# An antibody Fv against Cas2, question by question

The starting design is an antibody Fv set against a partly helical surface of the CRISPR-associated endoribonuclease Cas2 from Thermoprotei.

Starting design: VH: QVQLQETGGGLVQPGGSMKISCVTSGFNFGISLISWVRQSPGKGLEWVAEIRNYGSVTTTYYAPSVKGRFTVSRDDSQNMVYLQMNNLRAEDTGIYYCAQINLFLWAFDYWGQGTTVTVSS VL: DIVLTQTPLTLPVSPGQRATISCRASQSLNEEQAEYFNWYQQKPGQPPKLLVHAVSTLASGVPARFSGSGSGTDFTLTIHPVEPEDFATYYCQQLGSDSSTFGGGTKLEIK

Target: MVKIIVVFDVLEEYREVRDELRRYLKDRGGFFRQYSVYEVDLPEREVSSFLRGIHRIIRKGAGRVEVLFPCSRCYSGIVEFDTYDSFSESVL

Structure prediction before any mutation:
Amino acid sequence: MVKIIVVFDVLEEYREVRDELRRYLKDRGGFFRQYSVYEVDLPEREVSSFLRGIHRIIRKGAGRVEVLFPCSRCYSGIVEFDTYDSFSESVL
Amino acid sequence: QVQLQETGGGLVQPGGSMKISCVTSGFNFGISLISWVRQSPGKGLEWVAEIRNYGSVTTTYYAPSVKGRFTVSRDDSQNMVYLQMNNLRAEDTGIYYCAQINLFLWAFDYWGQGTTVTVSS
Amino acid sequence: DIVLTQTPLTLPVSPGQRATISCRASQSLNEEQAEYFNWYQQKPGQPPKLLVHAVSTLASGVPARFSGSGSGTDFTLTIHPVEPEDFATYYCQQLGSDSSTFGGGTKLEIK
């Protein structure tokens, strides 16, 4: 399994392309990390097709996609500050 | 800026072994898709093997004609890709190219000059 | 496994004429597979050079006299007009998800 982090930004006039990219990531088991950031775990043989699909989608609009392949040490070293629990009744 | 250079070709007897090398520069070696493609007078271009790197994960693929006999590998510290060829046959004779898949084009846009492997009977 | 069959094997043309090179896939390529269909030019003593990627998109520095087209099983490289520097061997390719396949080549020769 290859761990993949996808970070994207698409110009508002191309929001349908952004929505298509988000659906594409979710259809492949993409996990929402935060706004415009998804985590995907894929078998190695599927990574080439995954990258081709991202490219096919993003080129229909104006934006940027960065795809990261963190090693286990780098991934385990992610520091997270999460305050949603402090505001869960008032934010949602 | 992308450069690839093959070395290590030569003459080898049938059933013998040989290791050829591809020195790479000018691209992110840690996120790379590099193939070995060979060429013979009778068959033209033939894809042989590929090594893919996605960060710390490495995956290899082989053509049916070489699977079990050839092994592709890499050395990150030297920016080198290798092809270990075992149990060589006359039909393995040819010019061996290393080539990089460009992720914007999804095509081989950079090729080495090739190294010649001759399996003489 | 996809097999690519190029025709003709040898294509004699005169400079200024149109050259048409065909590549047929052994099975129909869907839209995704076709986007990874490429053409290469090779001159003697040189490695292949990318001419066309994604069926019809010219690589950087390739003259407009080259064009690619096709879908399904049938793909075509067209050179019009043929120039003296275009006499070379041309290969089609399909870049698969875990492999790659080349056509057998078409040698463009002066008539």

Binder residues carry HC or LC for heavy or light chain, while unmarked residues are the target's. Numbering is sequential along each chain. All structures and binding changes here come from a computer model, and none is measured.

In CDR-H2, HC Y54 lies against V47 and F69, with its neighbours reaching V2, E44 and C71. In CDR-H3, HC W106 rests on L51 and R52. LC Y36 also meets R52, and LC E35 forms salt bridges with R56 and R59. This is our first baseline, the best design so far, on which replacements are made.

## The heavy-chain loops

HC W106 lays its large ring against L51 and R52. What follows from W to E at position 106?

Result: Computed binding goes down, and the baseline stays. The model cannot place this design reliably. Glutamate could in principle pair with R52, but probably cannot make up for the lost nonpolar surface.

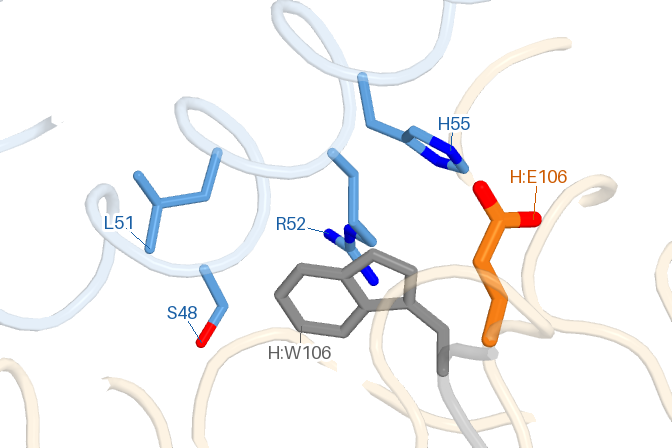
W to E at HC position 106, with the old side chain gray, the new one orange, and target S48, L51, R52 and H55 blue. Here and below, any dashes link polar atoms that lie close in one sampled model; the text follows the consensus of the predictions, so the two can differ.

HC G55 only grazes F69. What does G to S at position 55 do?

Result: Predicted binding is improved, and this becomes the baseline. HC S55 sits against F69 and C71 and hydrogen-bonds to the backbone of both, which likely secures the loop. Elsewhere, HC Y54 reaches V2, LC E35 pairs with R52, and LC Y36 bonds to the S48 backbone.

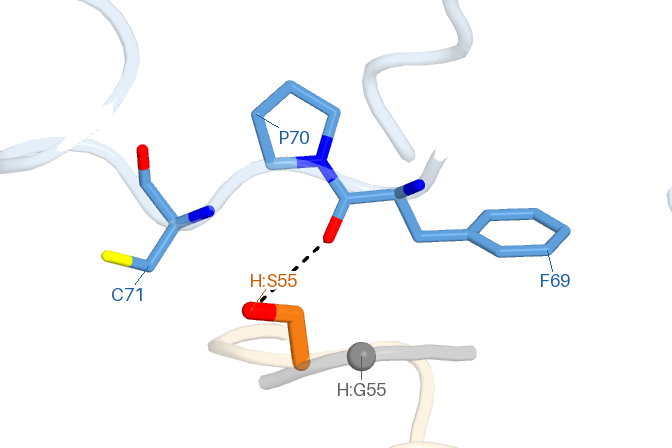
G to S at HC position 55, with target F69, P70 and C71.

HC Y54 now touches V2, E44, V47 and F69, while LC A54 scarcely reaches R52. What about Y to R at HC position 54 with A to L at LC position 54?

Result: The modelled interaction gets much weaker, with no dependable placement. Arginine plausibly suits this largely nonpolar patch poorly, though the light-chain replacement may contribute.

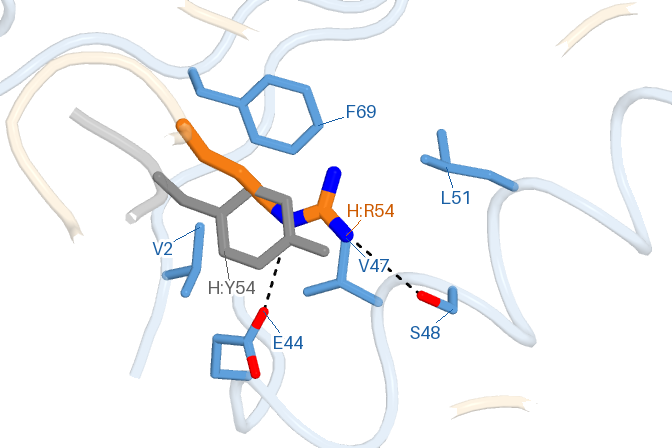
Y to R at HC position 54, with target V2, E44, V47 and F69.

In this baseline HC W106 leans on S48 and R52. How does W to D at position 106 fare?

Result: Computed binding falls steeply, and the binder's position is uncertain. Aspartate is shorter than glutamate and presumably covers even less of the helix.

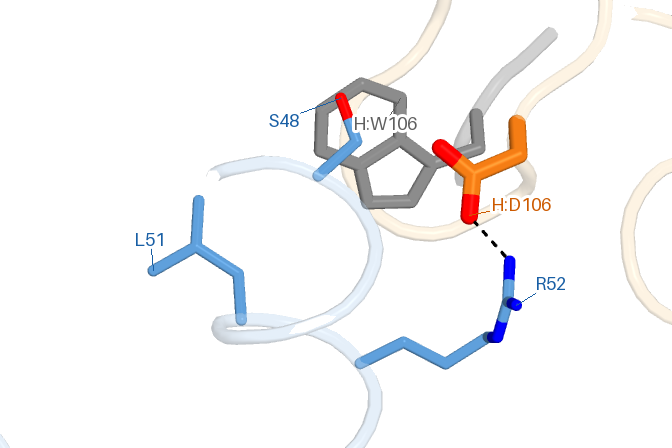
W to D at HC position 106, with target S48, L51 and R52.

## Around target V2 and E44

HC R52 forms a salt bridge with E44, which HC T59 also touches. HC Y54 covers its patch, and LC Y36 meets S48 and R52. Suppose we combine R to K at HC position 52, Y to N at HC position 54, T to I at HC position 59 and Y to F at LC position 36?

Result: Predicted binding is greatly reduced, and no convincing complex emerges. Losing the HC Y54 ring is one suspect, but the four effects cannot be separated.

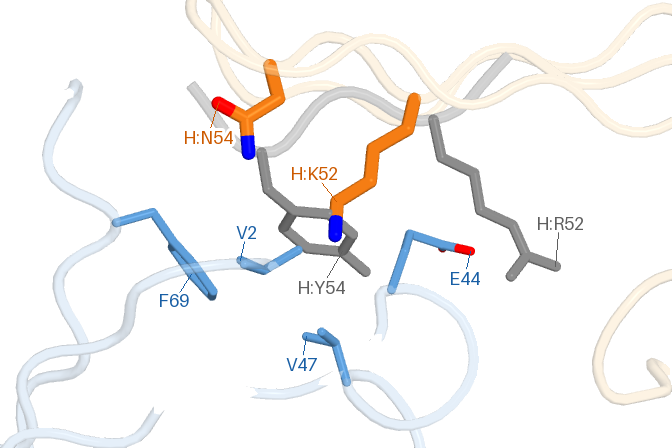
Y to N at HC position 54 and R to K at HC position 52, overlaid on the baseline pose with target V2, E44, V47 and F69.

HC Y54 and HC V57 both contact V2. What happens with Y to F at HC position 54 and V to T at HC position 57?

Result: The modelled interaction gets weaker. Both new residues keep the old partners, so the contacts do not explain the loss.

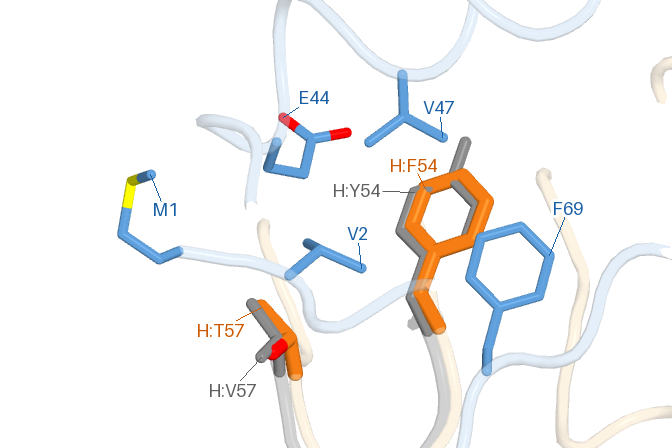
Y to F at HC position 54 and V to T at HC position 57, with target V2, E44, V47 and F69.

## Across the target's helix and loop

HC S56 touches C71, HC T59 touches E44, HC W106 meets S48 and R52, and LC E35 pairs with R52 and R56. What comes of S to N at HC position 56, T to K at HC position 59, W to E at HC position 106 and E to Y at LC position 35?

Result: Computed binding drops sharply, leaving no trustworthy arrangement. HC E106 is already unfavourable alone, and removing the light-chain charge may add to the cost.

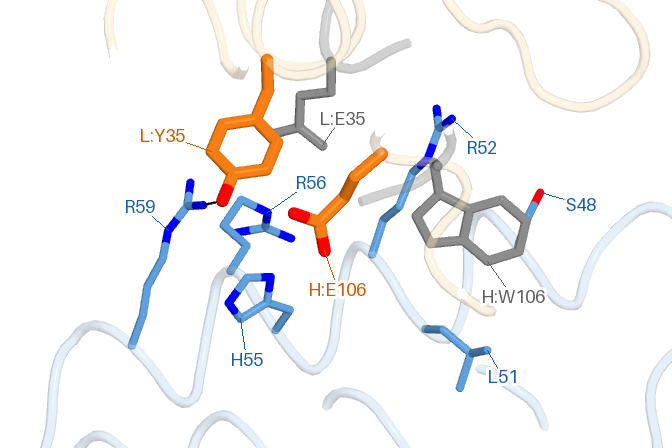
E to Y at LC position 35 and W to E at HC position 106, with target S48, L51, R52 and R56.

HC S55 bonds to the target loop, HC V57 meets V2, HC F104 meets H55, and HC N102 has no lasting partner. Where do S to G at position 55, V to I at position 57, N to D at position 102 and F to E at position 104, all in HC, lead?

Result: Predicted binding is reduced. HC I57 adds E44 and the light chain gains contacts, but the binder shifts and the HC R52 salt bridge breaks. HC G55 loses the loop bonds, HC E104 only brushes H55, and HC D102 stays unengaged. Undoing the serine probably explains part of this.

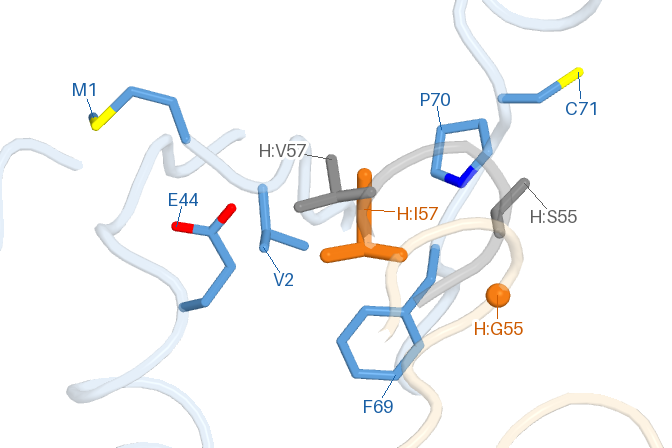
S to G at HC position 55 and V to I at HC position 57, with target V2, E44, F69 and C71.

Recall HC R52 on E44, HC S55 on F69 and C71, and HC F104 on H55; LC E32 bonds to S49. What if we make R to K at HC position 52, S to V at HC position 55, F to L at HC position 104 and E to D at LC position 32?

Result: Computed binding goes down. In a shifted complex, HC K52 bonds to S48, LC D32 pairs with R56, and HC L104 hardly reaches H55. HC V55 touches F69 but lacks a hydroxyl for the backbone bonds, a likely cost alongside the lost E44 salt bridge.

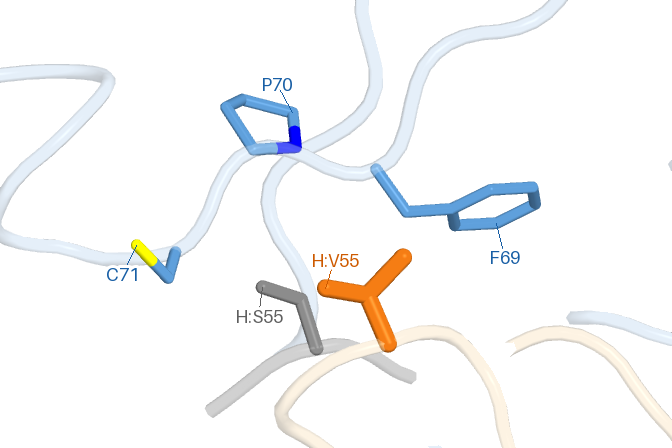
S to V at HC position 55, with target F69, P70 and C71.

HC S56 rests against C71, and HC F104 against H55. How about S to D at HC position 56 with F to I at HC position 104?

Result: The modelled interaction gets stronger, and both replacements enter the baseline. HC D56 keeps C71 and adds hydrogen bonds to the S72 backbone and side chain, while HC I104 merely skims R52 and H55. The new bonds are a plausible cause, though neither replacement is tested alone.

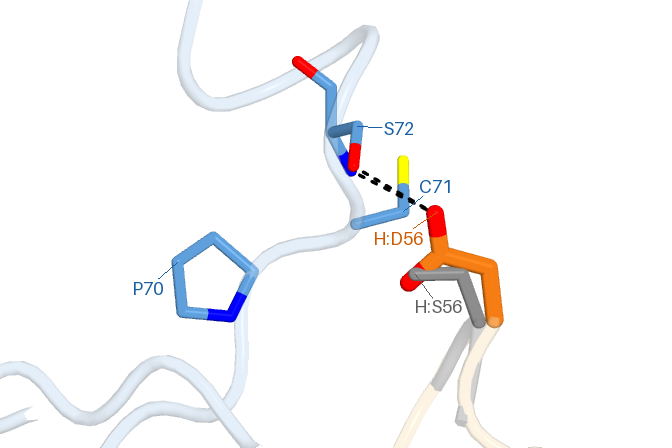
S to D at HC position 56, with target P70, C71 and S72.

## CDR-H3 and the light chain

HC L105 bonds through its backbone to R52, and LC S97 just reaches R45. What do L to Y at HC position 105 and S to P at LC position 97 do?

Result: Predicted binding is essentially unchanged, so neither is kept. The contacts persist, perhaps because a backbone bond depends little on the side chain.

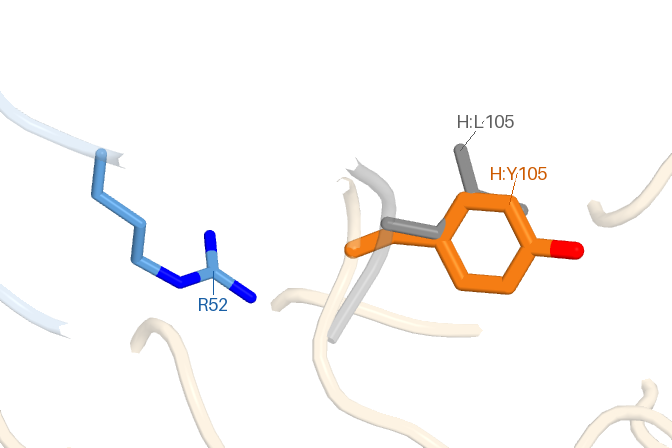
L to Y at HC position 105, with target R52.

HC L103 grazes L51, HC L105 bonds to R52, HC W106 covers S48, L51 and R52, and LC Y36 bonds to S48 and S49. What follows from L to M at HC position 103, L to Y at HC position 105, W to M at HC position 106 and Y to T at LC position 36?

Result: Computed binding goes up, and all four join the baseline. HC M103 lies against L51 and F69, its backbone bonding to S48. HC I104 gains L51 and a backbone bond to R52. HC M106 keeps only S48, HC Y105 and LC T36 scarcely meet R52, and HC S55 loses its bond to C71. A closer fit at HC positions 103 and 104 may outweigh these losses, but the credit belongs to the group.

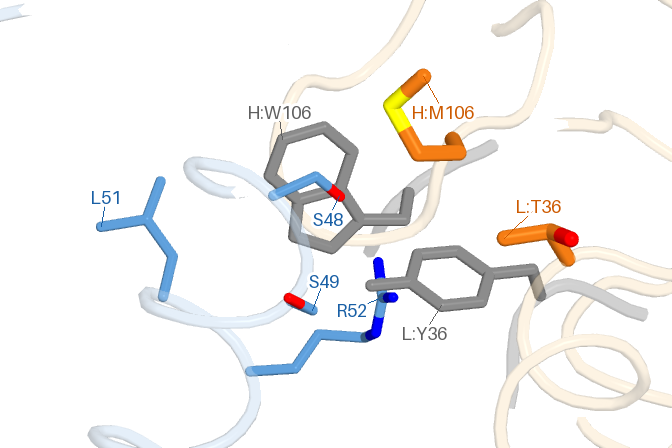
W to M at HC position 106 and Y to T at LC position 36, with target S48, S49, L51 and R52.

HC I104 now nestles against L51 and R52, with backbone bonds to S48 and R52; LC V55 has no consistent contact. What about I to E at HC position 104 with V to A at LC position 55?

Result: Predicted binding is reduced. HC E104 only brushes R52 and H55, HC M103 loses L51, and LC A55 remains unengaged. A charge beside L51 probably disturbs the nonpolar fit.

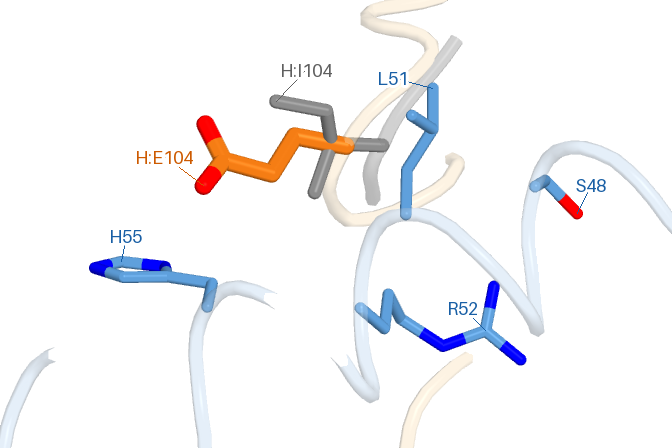
I to E at HC position 104, with target S48, L51, R52 and H55.

## CDR-H2 and its surroundings

HC Y54 still spans V2, E44, V47 and F69. What does Y to K at position 54 do?

Result: The modelled interaction becomes far weaker, and the binder cannot be placed with confidence. Any attraction to E44 apparently fails to replace the ring.

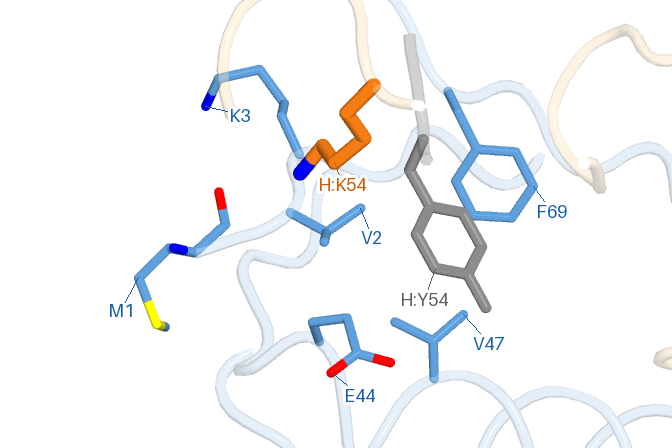
Y to K at HC position 54, overlaid on the baseline pose with target V2, E44, V47 and F69.

Take the same tyrosine on the same patch. How does Y to S at HC position 54 compare with the baseline?

Result: Computed binding goes far down, again without a reliable structure. Serine offers a hydroxyl and no charge, which suggests that the missing ring is the common problem.

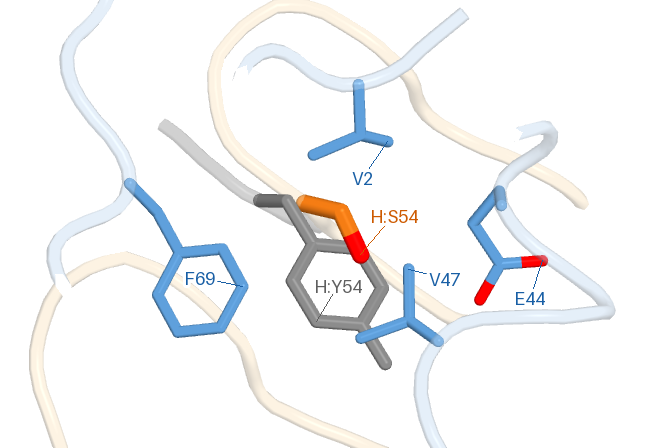
Y to S at HC position 54, with target V2, E44, V47 and F69.

HC D56 touches C71 and bonds to S72, while HC M106 touches S48. What comes of D to R at HC position 56 with M to K at HC position 106?

Result: Predicted binding is greatly reduced. HC R56 reaches K3 and still bonds to the S72 side chain, but loses C71 and the backbone bond. HC K106 keeps S48. Positive charges near K3 and R52 may be repelled, outweighing contacts gained by HC S55 and LC E32.

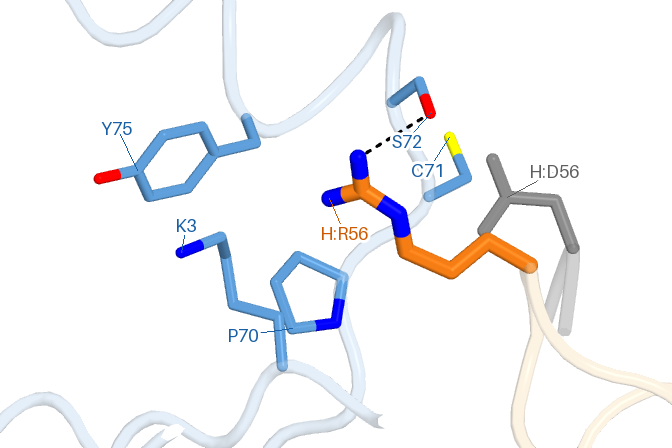
D to R at HC position 56, with target K3, C71 and S72.

## The whole interface

The best design carries HC S55, D56, M103, I104, Y105 and M106, plus LC T36. Its predicted binding is far stronger than the starting design's, and its interface is modelled with confidence.

Final design: VH: QVQLQETGGGLVQPGGSMKISCVTSGFNFGISLISWVRQSPGKGLEWVAEIRNYSDVTTTYYAPSVKGRFTVSRDDSQNMVYLQMNNLRAEDTGIYYCAQINMIYMAFDYWGQGTTVTVSS VL: DIVLTQTPLTLPVSPGQRATISCRASQSLNEEQAETFNWYQQKPGQPPKLLVHAVSTLASGVPARFSGSGSGTDFTLTIHPVEPEDFATYYCQQLGSDSSTFGGGTKLEIK

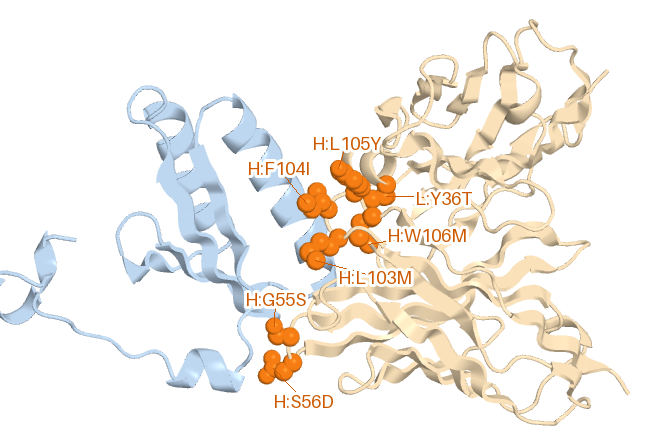
The final complex, with the target pale blue, the binder pale orange, and side chains that differ from the start as orange spheres.

So what does this target want? The predictions favour an aromatic ring at HC position 54, with tyrosine best supported, over V2, V47 and F69. Beside it they favour short hydrogen-bonding side chains, HC S55 and HC D56, facing the loop from F69 to S72. Along S48, L51 and R52 they favour nonpolar residues at HC positions 103, 104 and 106. Salt bridges from HC R52 to E44 and from LC E35 to R52 and R56 flank these contacts, though neither residue is tested alone.

The predictions argue against losing the HC Y54 ring or the HC S55 hydroxyl and, less certainly, against arginine at HC position 56. They also disfavour glutamate at HC position 104 and charge at HC position 106, however inviting the nearby target arginine looks.